# Reshaping a nanobody against a YceI-like protein

The surface covered by this nanobody was part helix and part loop. The helices offered a mixture of charged and hydrophobic side chains, while a neighbouring loop ran from charged residues into a largely nonpolar stretch. This surface belonged to our target, a lipid/polyisoprenoid-binding YceI-like domain-containing protein from Polyangiaceae.

Target sequence: MSELHLDPNASRLTIHTRAVGMLARLAHDLEITASELRGRARLDGESWTAELEVPVAKLSVAGVLRGDRVDPDALSAGDRGDIERRLRGEVLAGTEIVAVRASGAARDRAEVRVQVASGSASLVARLSSRDRGDGAIGVTGTCQLSMAALGVREVKGPLGAFKVRDELDVLFDLTLRPAS

Starting nanobody: EVQLVESGGGVVQPGGSLRLSCAASGFTISRYMMYWYRQAAGIERELIAAITGRGKTDYVDSVKGRFTISRDNSENTMYLQMNSLRAEDTGLYYCARDEDPSRVGIGSVNDSVSWGQGTLVTVSS

Co-folded model of the target and the binder:
Amino acid sequence: MSELHLDPNASRLTIHTRAVGMLARLAHDLEITASELRGRARLDGESWTAELEVPVAKLSVAGVLRGDRVDPDALSAGDRGDIERRLRGEVLAGTEIVAVRASGAARDRAEVRVQVASGSASLVARLSSRDRGDGAIGVTGTCQLSMAALGVREVKGPLGAFKVRDELDVLFDLTLRPAS
Amino acid sequence: EVQLVESGGGVVQPGGSLRLSCAASGFTISRYMMYWYRQAAGIERELIAAITGRGKTDYVDSVKGRFTISRDNSENTMYLQMNSLRAEDTGLYYCARDEDPSRVGIGSVNDSVSWGQGTLVTVSS
């Protein structure tokens, strides 16, 4: 059985939000990045478990999504601050850490549970893993996370003029290194 | 104290024009996403247009090309220019603000909105 720890400086986790509705053009599709991630994994043959902590205070707006690219200059620092305050103070109110537990019987599939103050959601993620030298393992993948399944209330304009699409895209590229 | 006061409503013939005003007090209008809604007798309020804190505007299809939302930040006032008015535009017109500040269109989990009292527009004949 091997124990590995997440390297936050060589790991990325991003969230993509989409605006929908009649006046969705007034809202933005966003890339949100998570920093100062903490995590560990234990491997036992083909089976594994993992834990990941995502600090809510370290979720930040990277920019506006424009197709496949992020435009970091589309929002001022003040605009990004407004979005981040609402994310922390309204959307994820009461949550300081998003807790993630994952497990699998194979290296290419994860059973994932995500927990916030308002509730928890289960999902399945497909993974790709590869060696990154010196016993380190890289793990990449995507999944969709429902805000409603987490008990997060719908984010919308007055009378539903626009809203954030319920399913968020989560993209990750994590580096796990052997414990010392 | 947050207040929104609409004015400029009246009686107009089809094809005519009106300009509505929404005077805001107790907050800085450019820090909020602002909306125009209307309500015909016996139905629920209908969204017609919005303007973000940064001044970006959009409209529902039924008023596009006929209505223009704007604002004057120095007067803390939002406007709705209504041209080519039709009988179906008759109703009570409200301005509205989200409860939390936003310069960009970011919604809220809180379903609270500050409303004005409304100004009546009648398109008759």

Every structure and binding outcome here was a prediction, with no measured affinity behind it. Residues were numbered sequentially along each chain, not by an antibody scheme.

At the outset, the nanobody's CDR2 lay against target L23, R25 and L26. Its CDR3 spanned the target's helical residues from D79 to V91 and the loop from R153 to P158, and framework side chains met target M22, P158 and L159. Each new design was made from, and compared with, the best one so far, which we called the reference.

## P101->Y

Replacing a CDR3 proline, P101->Y, was predicted to leave binding about the same. The proline had only grazed target R86, and the tyrosine merely brushed target D82, while binder S108 lost its hydrogen bond to target E90. The aromatic ring apparently found little to hold, and the starting design remained the reference.

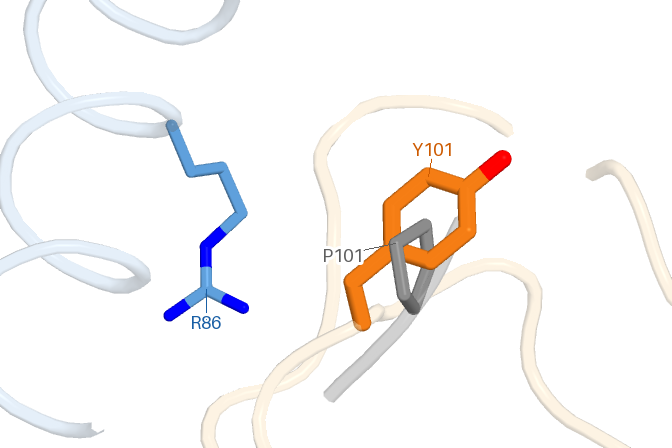
P101->Y near target R86, with the old side chain in gray, the new one in orange and the target in blue. In every panel, a dashed line is a polar contact in that particular model; the text follows the consensus of the predictions, so the two can differ.

## V104->I

The CDR3 replacement V104->I was predicted to improve binding. Valine had rested against target H28, D79 and I83, and isoleucine kept those same partners. Both side chains are hydrophobic and branched, so the likely explanation was that the extra carbon filled the existing space more snugly. This design became the reference.

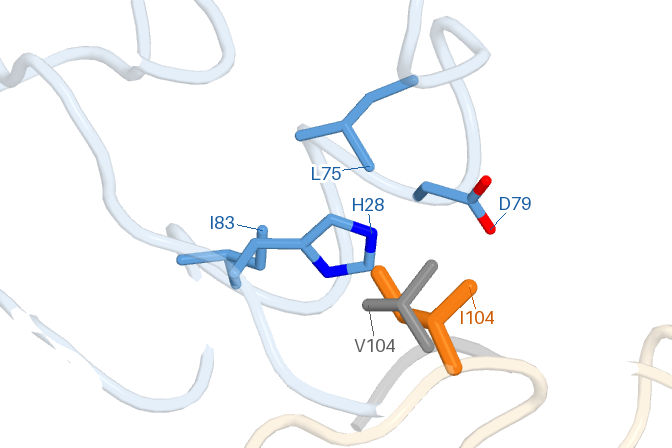
V104->I among target H28, L75, D79 and I83.

## G107->P and D111->P

Together, the CDR3 replacements G107->P and D111->P improved predicted binding. G107 had made a backbone hydrogen bond to target R86, whereas P107 lay against target V155, K156, F162 and V164. D111 had formed a salt bridge with target K156, which P111 exchanged for packing along K156, G157 and P158. Binder S108 also moved against target R86 and lost its bond to target E90.

Proline supplies a nonpolar ring and restricts the backbone, so the pair may have both fitted the target loop and stiffened CDR3. This design could not divide the credit between them. Both were carried forward.

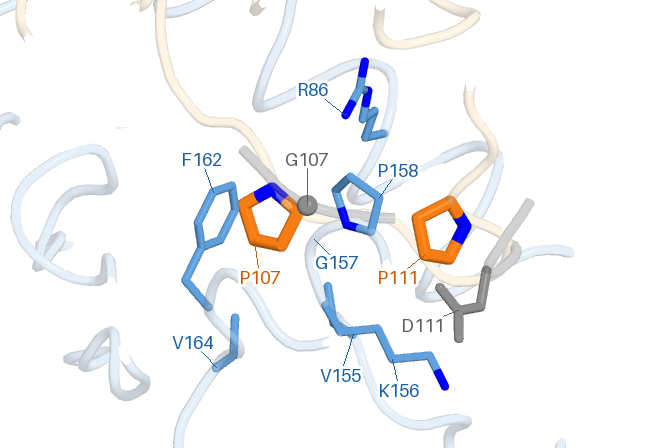
G107->P and D111->P with target R86, V155 through P158, F162 and V164.

## Y59->D

With Y59->D in CDR2, predicted binding hardly moved. Tyrosine and aspartate alike only skimmed target L23, which probably explained why so different a side chain was tolerated. Binder R54 gained a hydrogen bond to target S76, without evident benefit, and the reference kept its tyrosine.

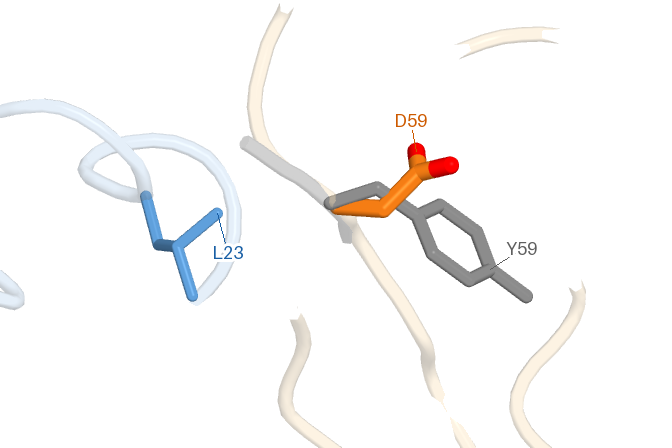
Y59->D beside target L23.

## S108->W

S108->W, in CDR3, was predicted to impair binding severely. Serine had sat against target R86 while its backbone hydrogen-bonded to that of target K156. With tryptophan, the nanobody could not be placed reliably, so there were no new contacts to read. Presumably the two backbones ran too close to accommodate an indole ring. Serine stayed.

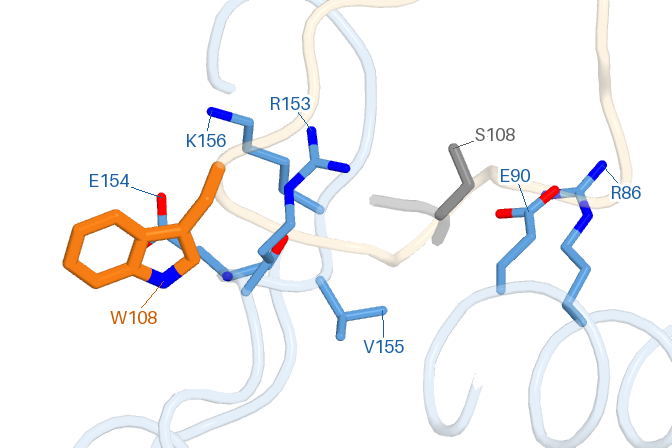
S108->W, laid onto the reference pose, with target R86, E90 and R153 through K156.

## D58->L

In CDR2, D58->L greatly impaired predicted binding. Aspartate had touched target L23, R25 and L26 and formed a salt bridge with R25. Leucine kept those neighbours but could not pair with the charge, and binder M33, L47 and T52 lost contact with target F162, M22 and L26, respectively. The salt bridge seemed to hold this side of the interface in position, a job that a nonpolar side chain of similar size could not do. The replacement was dropped.

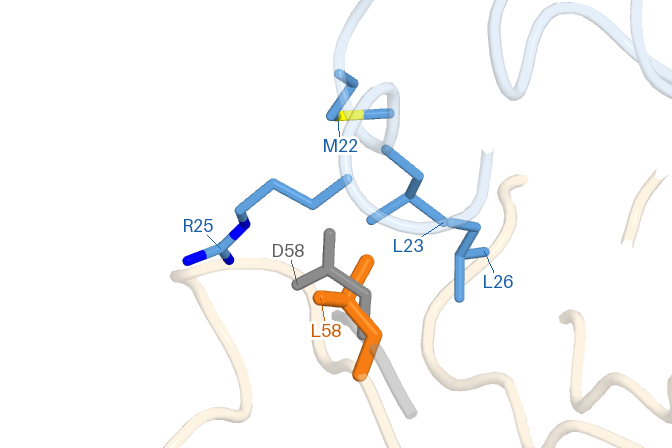
D58->L facing target M22, L23, R25 and L26.

## V113->Y

The design carrying V113->Y in CDR3 was predicted to impair binding. Valine had leaned on target P158, and tyrosine reached L159 as well. However, binder Y37 lost its hydrogen bond to the backbone of target P158, and binder L47 and V60 came away from target M22. The larger ring may have gained its contact by displacing the framework, and the reference was unchanged.

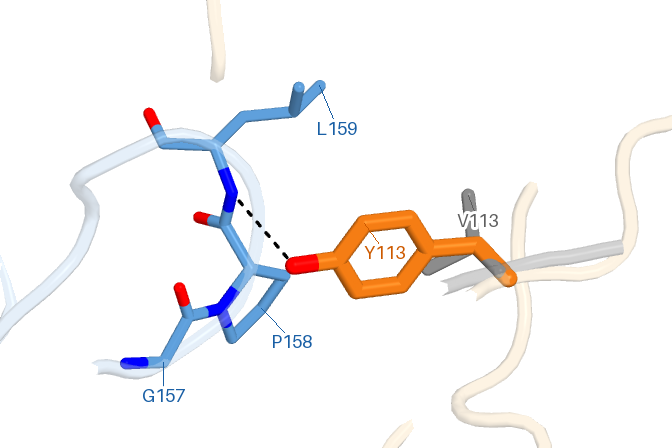
V113->Y next to target G157, P158 and L159.

## R54->Y

Predicted binding improved with R54->Y in CDR2. Arginine's salt bridge to target D79 became a tyrosine hydrogen bond to the same residue. Elsewhere, binder D98 settled against target P158 and binder D100 no longer sat near the like charge of target E90, although binder P107 and V109 each shed some packing. Tyrosine may have satisfied the aspartate with a less flexible side chain, or the benefit may have come from those CDR3 adjustments. Y54 joined the reference.

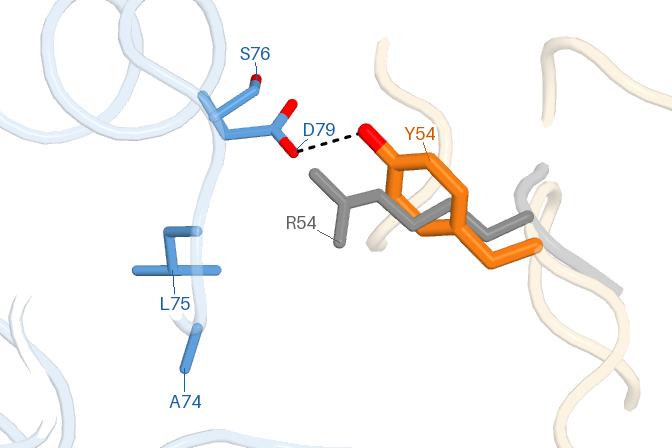
R54->Y with target A74, L75, S76 and D79.

## A50->L

Another CDR2 replacement, A50->L, was predicted to impair binding sharply. Alanine had made only glancing contact with target L23 and L26, and the leucine design yielded no trustworthy bound arrangement. Light contact need not mean spare room: the alanine probably occupied a space too tight for leucine. It was retained.

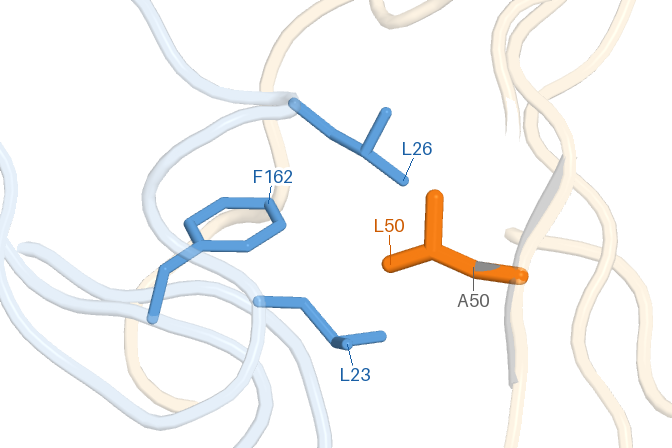
A50->L, superimposed on the reference pose, with target L23, L26 and F162.

## G105->A

Adding a methyl group to CDR3 through G105->A made no clear difference to predicted binding. Glycine had scarcely reached target F162, whereas alanine pressed against both A27 and F162. In return, binder M33 lost target L26 and F162, and binder D98 lost target P158. Gains and losses appeared to cancel, so glycine remained.

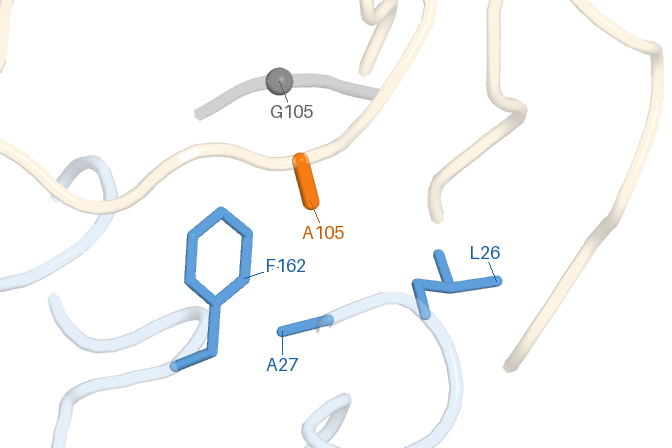
G105->A near target L26, A27 and F162.

## G105->I and P111->A

Combining G105->I and P111->A in CDR3 was predicted to impair binding. Isoleucine made firm contact with target L26 and F162, but binder M33 again lost those very residues, suggesting competition for the same patch. A111 kept the proline's contacts with target G157 and P158 but not K156. Crowding, a looser loop or both could have been responsible, and neither replacement was kept.

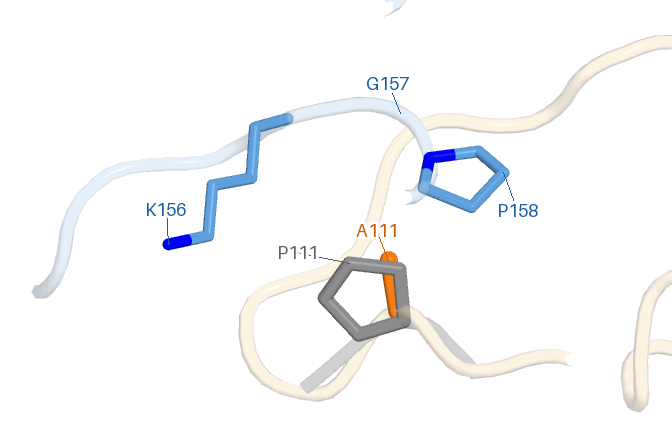
P111->A alongside target K156, G157 and P158.

## D58->K and V109->Q

A large impairment of binding was predicted for D58->K in CDR2 with V109->Q in CDR3. Lysine lost the salt bridge to target R25 and touched only L23. Valine had rested on target E90 and R153; glutamine still lay against R153 and made hydrogen bonds involving E90, R153 and E154. The whole nanobody shifted, and its Y35 and Y37 lost their hold on target P158.

Placing a positive charge opposite arginine was a plausible cause, consistent with D58->L, but the glutamine's share could not be separated. The reference stood.

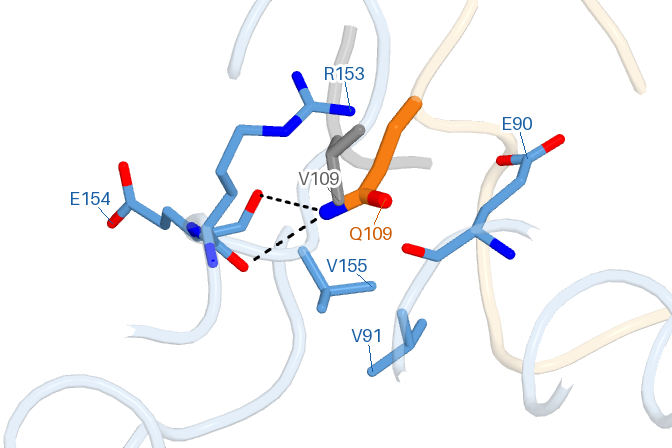
V109->Q amid target E90, V91, R153, E154 and V155.

## D98->T and G105->R

The CDR3 pair D98->T and G105->R strongly impaired predicted binding. Threonine gave up aspartate's contact with target P158 and found no stable substitute. Arginine stretched far beyond glycine's reach, across target L23, L26, A27 and F162, and hydrogen-bonded to the L23 backbone. Meanwhile, binder K56 lost target R25 and L26, and binder M33 lost target F162. Bulk at binder position 105 again seemed to displace neighbours, though the threonine may also have contributed. Both were discarded.

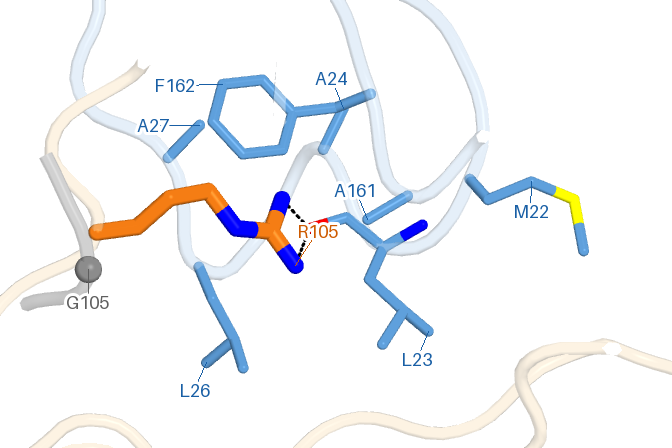
G105->R with target M22, L23, A24, L26, A27, A161 and F162.

## A50->R

Back in CDR2, A50->R was predicted to impair binding drastically. Where alanine had lightly met target L23 and L26, arginine left the complex without a dependable pose. A hydrophobic and a charged replacement had now behaved alike, pointing to size as the common problem. The reference kept A50.

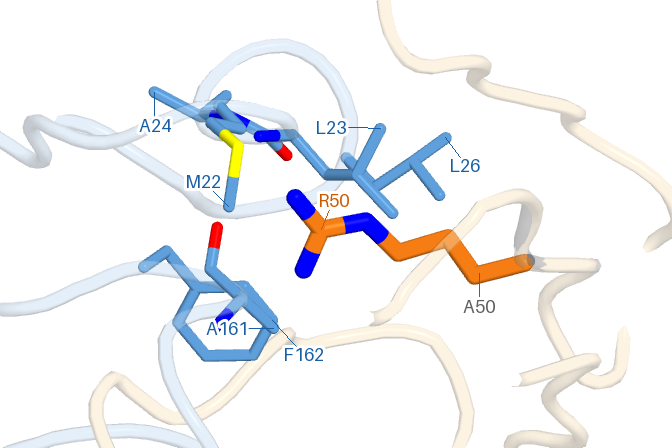
A50->R, placed on the reference pose, near target M22, L23, A24, L26, A161 and F162.

## V109->R

On its own, V109->R in CDR3 impaired predicted binding. Valine had contacted target E90 and R153, with a backbone hydrogen bond to the latter. Arginine instead lay against target E90 and V91, making hydrogen bonds but no salt bridge with E90, and left R153 altogether. Binder D98 also lost target P158. A positive side chain may have been poorly suited to a site flanked by the target's own arginine. Valine stayed.

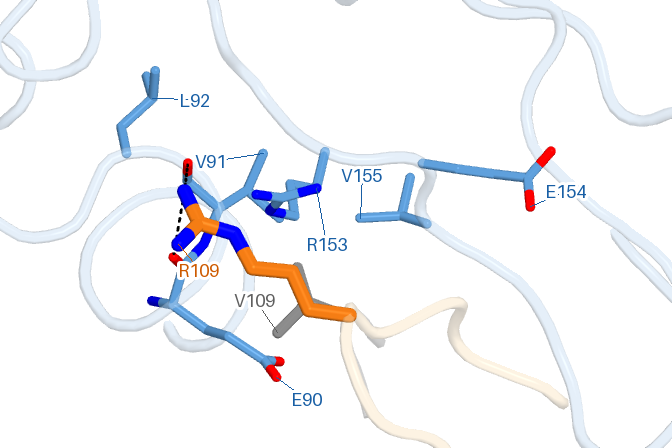
V109->R with target E90 through L92 and R153 through V155.

## P111->E

For P111->E in CDR3, the prediction was heavily impaired binding. Glutamate formed a salt bridge with target K156 but surrendered proline's packing on G157 and P158. Farther away, target R86 lost its salt bridge with binder D100, its hydrogen bond with binder P107 and its contact with binder S108. As with the original aspartate, pairing with the lysine seemed to offer less than proline's shape and rigidity. P111 was retained.

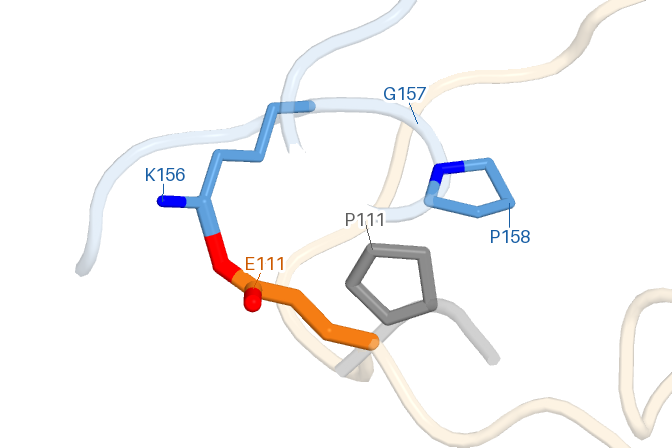
P111->E beside target K156, G157 and P158.

## S102->V and I104->V

S102->V, together with the reversion I104->V in the same CDR3 loop, was predicted to impair binding substantially. Binder position 102 stayed peripheral, brushing target D82 as serine and D82 and R86 as valine. V104 kept target H28 but lost D79 and I83, and binder P107 lost its hydrogen bond to target R86. This agreed with the earlier preference for isoleucine, although the reversion alone could not be blamed for so large a drop. Neither replacement was adopted.

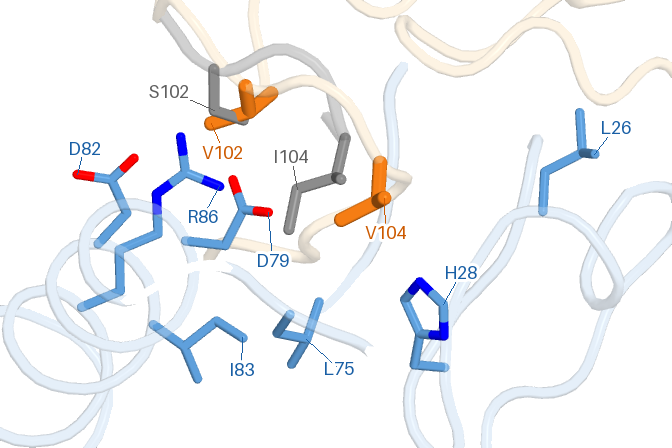
S102->V and I104->V with target L26, H28, L75, D79, D82, I83 and R86.

## V104->I, G107->P, D111->P and R54->Y together

The best design overall carried V104->I, G107->P, D111->P and R54->Y. These replacements were predicted to improve binding greatly over the start, and the interface was modelled with confidence.

Final nanobody: EVQLVESGGGVVQPGGSLRLSCAASGFTISRYMMYWYRQAAGIERELIAAITGYGKTDYVDSVKGRFTISRDNSENTMYLQMNSLRAEDTGLYYCARDEDPSRIGIPSVNPSVSWGQGTLVTVSS

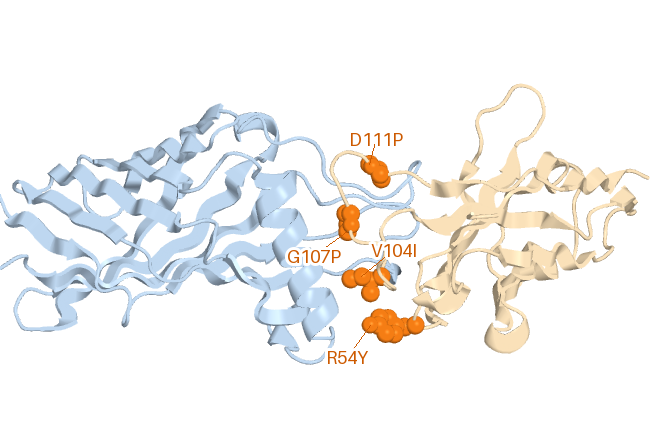
The final complex, with the target in pale blue, the binder in pale orange and the side chains that differ from the start as orange spheres.

## What this target wanted from a binder

Along the target loop from V155 to F162, the predictions favored compact nonpolar side chains: prolines at binder positions 107 and 111, and valine at 113. Binder Y35, Y37 and W115 completed the cover of target P158 and L159, though they were never varied. Binder S108 and V109 supplied backbone hydrogen bonds to target K156 and R153, and were preferred to the larger residues tried.

On the helical surface, the predictions favored isoleucine at binder position 104, against target H28, D79 and I83, and a hydrogen-bonding tyrosine at 54. They also favored aspartate at binder position 58, opposite target R25. That salt bridge appeared important, whereas those to target D79 and K156 were given up in designs with better predicted binding.

The things to avoid were bulk at binder positions 50, 108 and 113, loss of the negative charge at 58, arginine at 109 and glutamate at 111. Position 105 tolerated alanine, while larger residues there appeared only in paired replacements that impaired predicted binding. Overall, the predictions favored side chains that fitted the available space without pushing their neighbours off the target.